# Side-chain changes in a minibinder against a Clostridium HNH nuclease domain-containing protein

The target was an HNH nuclease domain-containing protein from Clostridium, possibly represented here by a single domain. Its site was a largely helical surface near the C-terminus, together with residues near the N-terminus.

Target sequence: MLNTKDKAIVNNYCKEQIKGKDKIRVRLLALDLTEHYALYEIMEYIKKDLNIADEYILHSKATYLTEMHGHKRISPNDIHYANVYLHQYYVHKAFNIPMETLGKYIIHHIDRDKHNNSISNLWVFYNQQLHQSYHMALEKDKDISISKFTKDWLEDNISPENSEDLKEYLKLLLRVENTKKCLSLDGLDNAM

Starting binder sequence: MAITREDLSLALAVTQEIQRRVDAAARENNLTPQEIKQLAKRLIKEKAKEHGASKAAVRLVKDLMESLLAQLIQELEEERAES

Predicted structure:
């Protein structure tokens, strides 16, 4: 989601574009935004919040998403996030995890639906061994907590050799949990 | 970097409790970023003393809380600007 300053920048850009033409051409470099966004996110803001129909937007349809191996991907024409999987983009933005760091970890869809990229459905595992261990444990106990299991694994696997790497992962893990907690409070009110 | 399993377990439990208390107090009392940091610093000291936490465990709690406080402060600033 765009921050308040970037919303104002996009609002002004669209206002200026409409004055001169019947269509809006979105150019990320021309926007001079304070943060990096996928073009998809900017298009959704323009369409939903500014109520500008798709037909008036050049280089935009309902989505700039492609699909690879059953996962949605950001289109190759995006300046910042070309060919990034949508789950990677959401983990990056929602949990404030740098894109270059995400390659070290495994992003898991909790319900195993590759199209469900809701933040509540995403978890970040340290590596494939942890991911596989969780699946094996889940087969034996359907009620295990993914958070507790992950923390128990960290306690069982920390050593002097990996301590800094596991500490960095732990910082990430706590950000993930904090973000999910904020969303869960909203969902608890609606989970009737 | 001689952190033990026990140090990690304690640091996780203490960090989680402090995070809950700081988040609740900050939202209920509209604390400023400075007040949030001061509250967290006081709670870390109190919990470290209460649990007899090792130097390594206390350092880990401080490192974890630094990231969580930055996130909380940013979230509160965004929420208040949108109100």

The 83-residue binder faced this site mainly with helices 1 and 3. All structures and outcomes below were predicted by a model, and none was measured. Each mutant was built on the running best, initially the starting binder, and compared with it.

## 1. Met1 to Gln, Arg5 to Lys and Gln71 to Asn

Relative to the running best, Met1 to Gln, Arg5 to Lys and Gln71 to Asn together weakened the predicted interaction. In helix 1, Arg5 had rested against target Glu155 and formed a salt bridge with target Asp156. In helix 3, Gln71 had hydrogen-bonded to target Asn178 and Thr179, while Met1 had only grazed the surface. Lys and Asn keep the charge and amide but shorten the reach, which may have mattered. The mutant could not be placed reliably on the target.

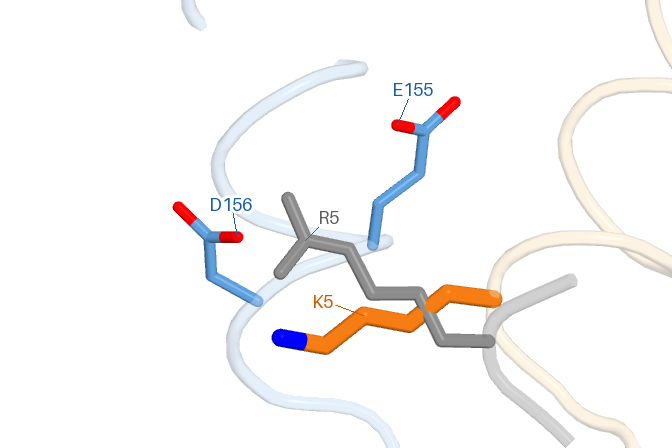
Arg5 to Lys beside target Glu155 and Asp156, with the old side chain gray, the new one orange and target residues blue. Throughout, dashed lines are the polar contacts of just the one model drawn; the text counts only contacts that most of the models share.

## 2. Arg5 to Tyr, Arg27 to Asn and Leu64 to Phe

Predicted binding strength for the mutant with Arg5 to Tyr, Arg27 to Asn and Leu64 to Phe was far below that of the running best. Its position on the target was uncertain. Tyr cannot form the salt bridge, and Phe may have fitted poorly where Leu64, in helix 3, had nestled against target Leu170, Lys171 and Leu174. Arg27 had made no lasting contact.

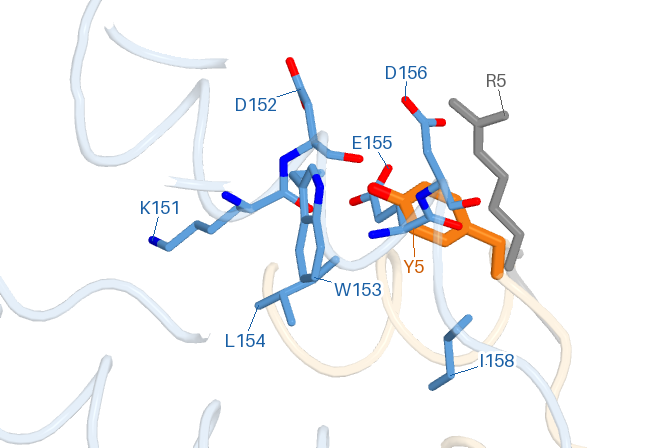
Arg5 to Tyr, overlaid on the earlier pose, near target Glu155, Asp156 and Ile158.

## 3. Met1 to Phe, Ser9 to Asp and Glu82 to Met

The mutant with Met1 to Phe, Ser9 to Asp and Glu82 to Met showed greatly reduced binding in the model. No dependable pose emerged, and the original residues had all made only glancing contacts, which explained little. One possibility was repulsion between the new Asp9 and target Glu155.

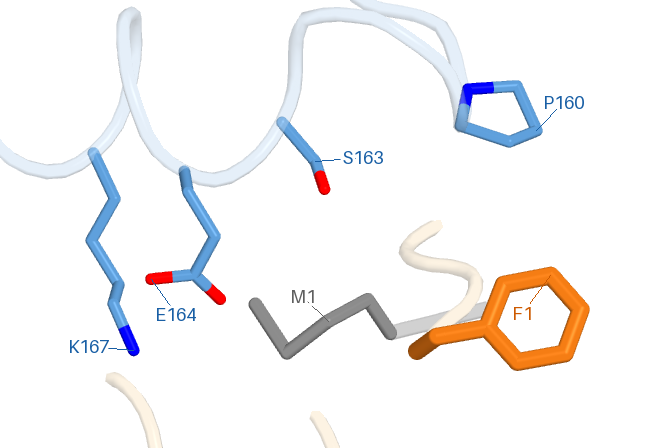
Met1 to Phe near target Ser163, Glu164 and Lys167.

## 4. Ser9 to Ala and Leu64 to Glu

Ser9 to Ala and Leu64 to Glu, within the binding region, strongly disfavored predicted binding. The model found no convincing placement. Burying a carboxylate against target Leu170 and Leu174 would be costly, although its effect was not separated from that of Ala9.

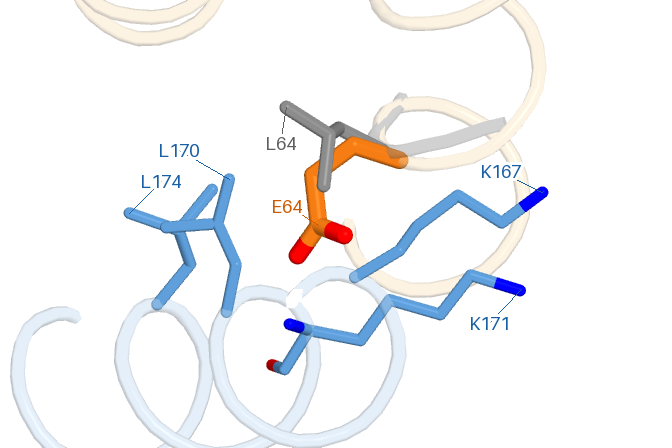
Leu64 to Glu, overlaid on the earlier pose, near target Leu170, Lys171 and Leu174.

## 5. Arg5 to Trp, Leu8 to Phe and Ser67 to Val

Per the model, Arg5 to Trp, Leu8 to Phe and Ser67 to Val probably lowered affinity by a wide margin. The bound arrangement was unresolved. Trp removed the charge at position 5, and Phe added bulk where Leu8 had lain against target Leu154, Glu155 and Ile158. Val lacked the hydroxyl with which Ser67 had bonded to target Arg175. Any of these could have contributed.

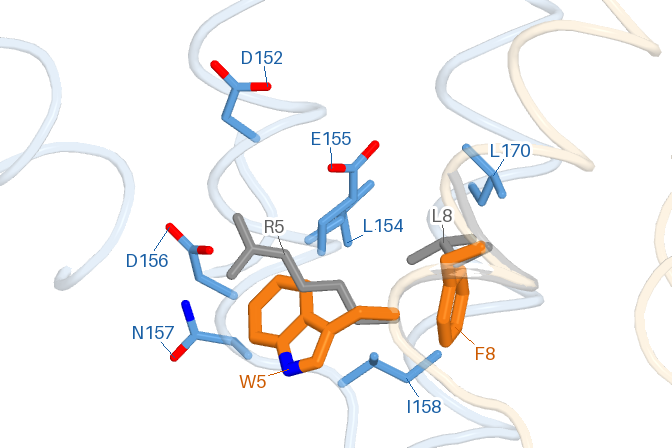
Leu8 to Phe and Arg5 to Trp, overlaid on the earlier pose, near target Leu154, Glu155, Asp156 and Ile158.

## 6. Leu64 to Tyr

Relative to the running best, Leu64 to Tyr made the predicted interaction much weaker. This change alone left the binder without a reliable pose. With the Phe and Glu mutants, it suggested that the patch around target Leu170 and Leu174 suited a compact aliphatic side chain better than a ring or a charge.

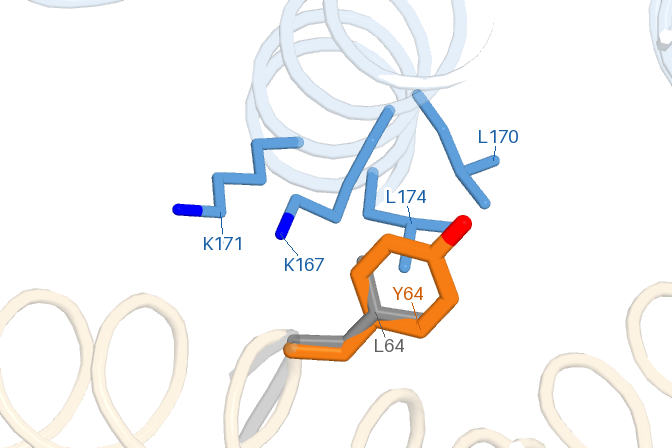
Leu64 to Tyr, overlaid on the earlier pose, near target Lys167, Leu170, Lys171 and Leu174.

## 7. Leu12 to Ile

Computed binding strength for the Leu12 to Ile mutant was higher than for the running best. In helix 1, Leu12 had contacted target Lys151 and Leu170, whereas Ile12 kept only Leu170. These contacts did not explain the gain, though branching nearer the backbone may have improved the fit. The mutant became the running best.

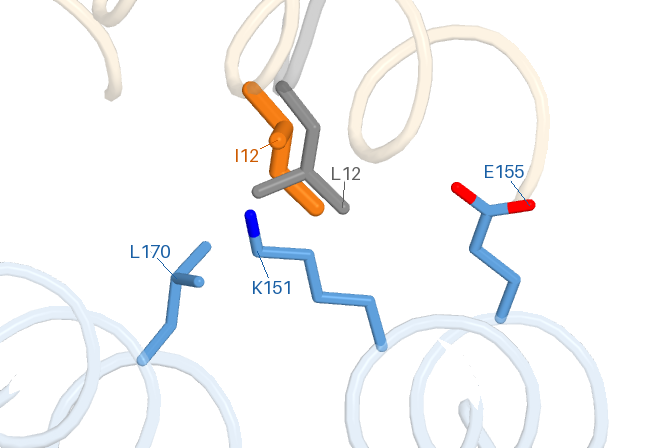
Leu12 to Ile beside target Lys151, Glu155 and Leu170.

## 8. Ile3 to Leu and Gln19 to Asn

The mutant with Ile3 to Leu and Gln19 to Asn showed improved predicted binding. In the N-terminal loop, Leu3 only brushed target Ile158 and Lys167, against which Ile3 had packed. The shorter Asn19 preserved the hydrogen bond from helix 1 to target Asn178. Binder Glu78 gained a hydrogen bond to the backbone of target Thr4, which may have helped. Neither change could be credited alone, and both were carried forward.

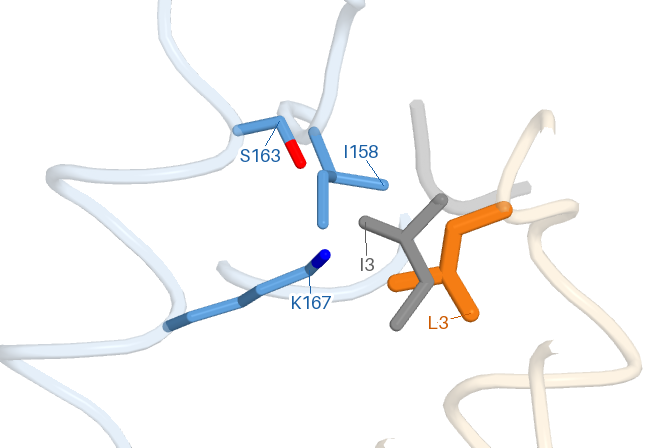
Ile3 to Leu beside target Ile158, Ser163 and Lys167.

## 9. Arg5 to Met

Arg5 to Met, within the binding region, strongly disfavored modelled binding. Met still lay against target Glu155, and binder Leu3 settled onto target Ile158, but the salt bridge to target Asp156 was gone. Nonpolar packing apparently could not replace the guanidinium group beside these acidic residues. The earlier Lys mutant left open whether another positive side chain would serve, since it carried other changes.

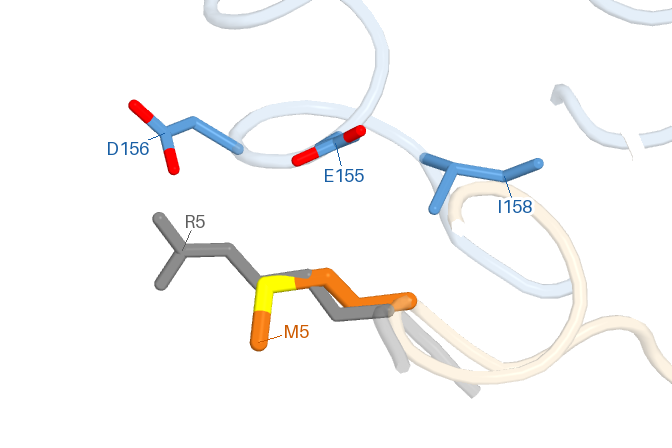
Arg5 to Met beside target Glu155, Asp156 and Ile158.

## 10. Gln16 to Trp

Per the model, Gln16 to Trp probably left affinity about the same. In helix 1, Gln16 had touched target Leu174 and hydrogen-bonded to target Glu177. Trp gave up that bond and spread over target Lys151, Leu170, Leu173 and Leu174.

The binder also shifted. Its Arg5 and Leu8 both left target Glu155, Arg5 traded its salt bridge for a hydrogen bond to the backbone of target Asp156, and Leu8 reached target Ser159 and Pro160. Gains and losses may have cancelled, and the change was not kept.

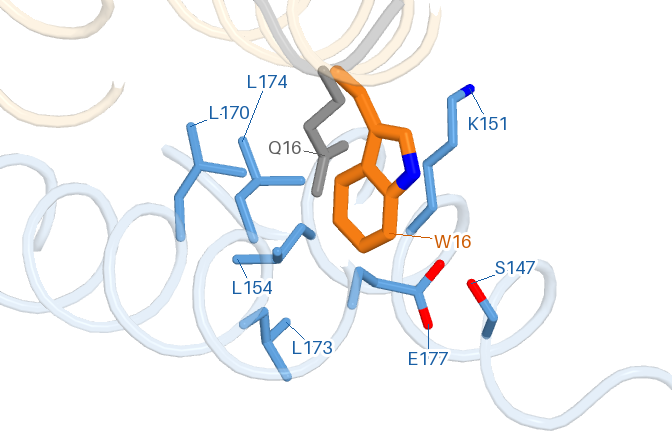
Gln16 to Trp, with the old binder overlaid on the new pose, near target Lys151, Leu170, Leu173, Leu174 and Glu177.

## 11. Ser9 to Arg, Arg21 to Ile and Glu75 to Trp

Relative to the running best, Ser9 to Arg, Arg21 to Ile and Glu75 to Trp strengthened the predicted interaction. Ser9 had hydrogen-bonded to target Glu155 in the running best, and Arg9 both packed against that residue and formed a salt bridge with it. In helix 3, Glu75 had skimmed target Asn178 and Cys182, whereas the broad Trp ring lay on Asn178 and Thr179. Binder Gln71 also gained a hydrogen bond to the backbone of target Arg175.

Position 21 made no persistent contact before or after. Charge pairing and added packing were plausible causes, but neither was isolated. All three changes were carried forward.

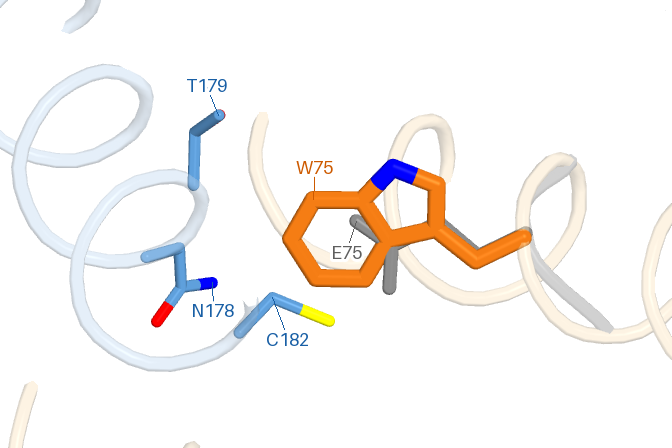
Glu75 to Trp beside target Asn178, Thr179 and Cys182.

## 12. Leu3 to Val, Ile12 to Leu and Glu78 to Leu

Predicted binding strength for the mutant with Leu3 to Val, Ile12 to Leu and Glu78 to Leu was lower than for the running best. Val3 kept target Ile158 but lost Lys167. Near the end of helix 3, Glu78 had packed against target Asn3 and Thr4 and hydrogen-bonded to the latter. Leu cannot form such side-chain bonds and scarcely reached Thr4.

Leu12 added target Leu174 to the Lys151 and Leu170 contacts that Ile12 made in the running best. Because Ile had fared better in mutant 7, broader contact here did not appear to mean a better fit.

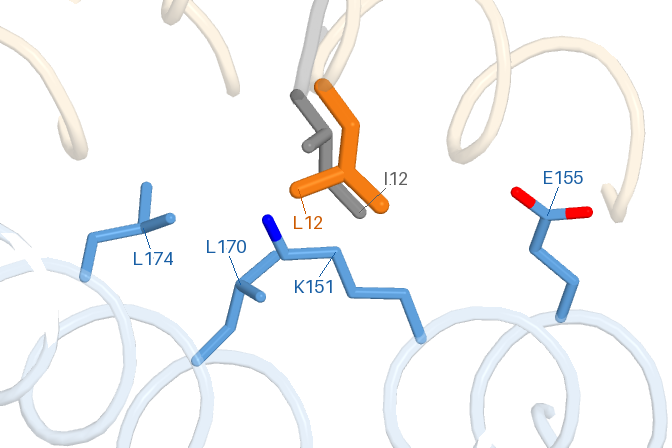
Ile12 to Leu beside target Lys151, Glu155, Leu170 and Leu174.

## 13. Arg5 to Leu, Arg9 to Asn and Ile12 to Val

The mutant with Arg5 to Leu, Arg9 to Asn and Ile12 to Val showed sharply reduced binding in the model. Leu5 still rested on target Glu155, but Asn9 lost the salt bridge to it, and the smaller Val12 lost target Lys151. Binder Leu3 and Glu78 also lost contacts. Removing both positive charges beside the acidic patch was a likely contributor, although Arg5 had shown no salt bridge in this running best.

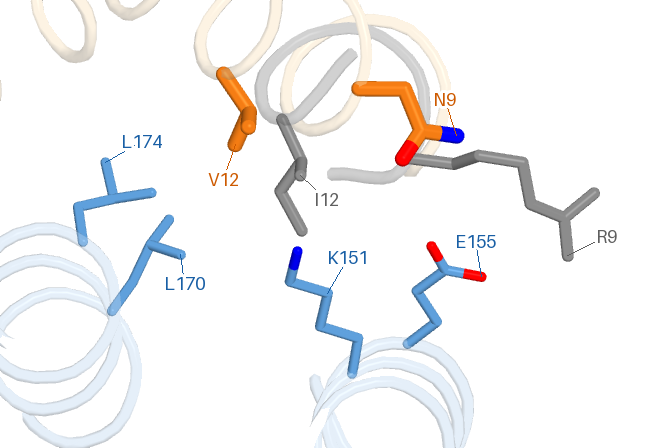
Ile12 to Val and Arg9 to Asn near target Lys151, Glu155, Leu170 and Leu174.

## 14. Arg9 to Phe, Glu77 to Thr and Glu82 to Lys

Arg9 to Phe, Glu77 to Thr and Glu82 to Lys together disfavored predicted binding. Phe9 packed against target Glu155 but could not pair with its charge. Glu82 had hydrogen-bonded to target Thr4 in the running best, whereas Lys82 made no stable contact, and binder Glu78 lost its bonds to Thr4 as well. Position 77 stayed clear of the interface. Polar losses at either end could have accounted for the decline.

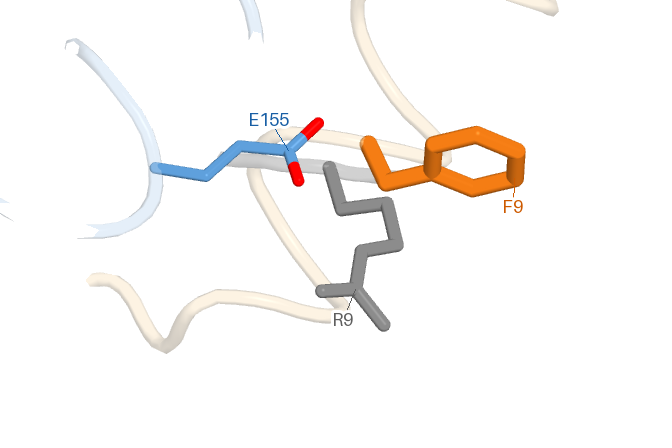
Arg9 to Phe beside target Glu155.

## 15. Leu60 to Ile

Per the model, Leu60 to Ile probably lowered affinity. In helix 3, Leu60 had packed against target Lys167, which Ile only grazed, and binder Leu3 lost its contact with the same lysine. Leu branches farther from the backbone and presumably reached the lysine's aliphatic stem more easily. The change was not kept.

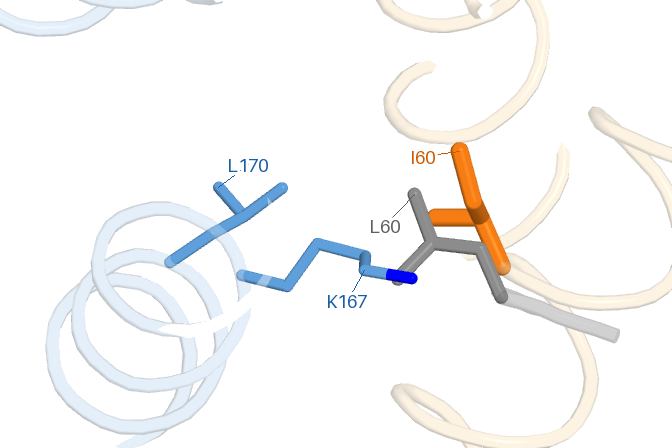
Leu60 to Ile beside target Lys167 and Leu170.

## Final design and preferences of the target

The best design overall was mutant 11, which had a confidently modelled interface and far stronger predicted binding than the start. It carried Ile3 to Leu, Ser9 to Arg, Leu12 to Ile, Gln19 to Asn, Arg21 to Ile and Glu75 to Trp.

Final binder sequence: MALTREDLRLAIAVTQEINRIVDAAARENNLTPQEIKQLAKRLIKEKAKEHGASKAAVRLVKDLMESLLAQLIQWLEEERAES

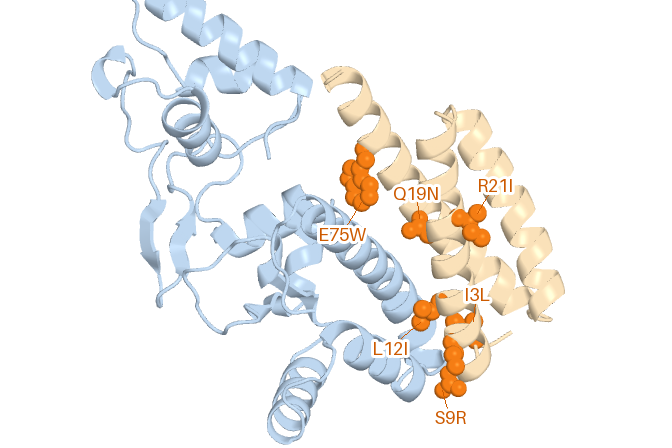
The final complex, with the target pale blue, the binder pale orange and side chains that differ from the start as orange spheres.

The predictions favored an aliphatic core, with binder Leu8, Ile12, Leu64 and Leu68 covering target Leu154, Ile158, Leu170 and Leu174, and binder Leu3 and Leu60 against target Lys167. Shape mattered, as single changes favored Ile at position 12 but Leu at position 60.

Beside target Glu155 and Asp156, they favored Arg at binder position 5 and, on evidence from combined changes, at position 9. Along the target helix bearing Arg175 to Thr179, the best design offered hydrogen bonds from Gln16, Asn19, Ser67 and Gln71, plus the ring of Trp75. Its Glu78 and Glu82 bonded to target Thr4. Of these residues only Gln16 was changed alone, and Trp there was tolerated without benefit.

The predictions argued most clearly against a nonpolar side chain at binder position 5, an aromatic ring at 64 and Ile at 60. Less directly, they discouraged a charge at 64, loss of the positive charge at 9 and removal of the glutamates facing target Thr4.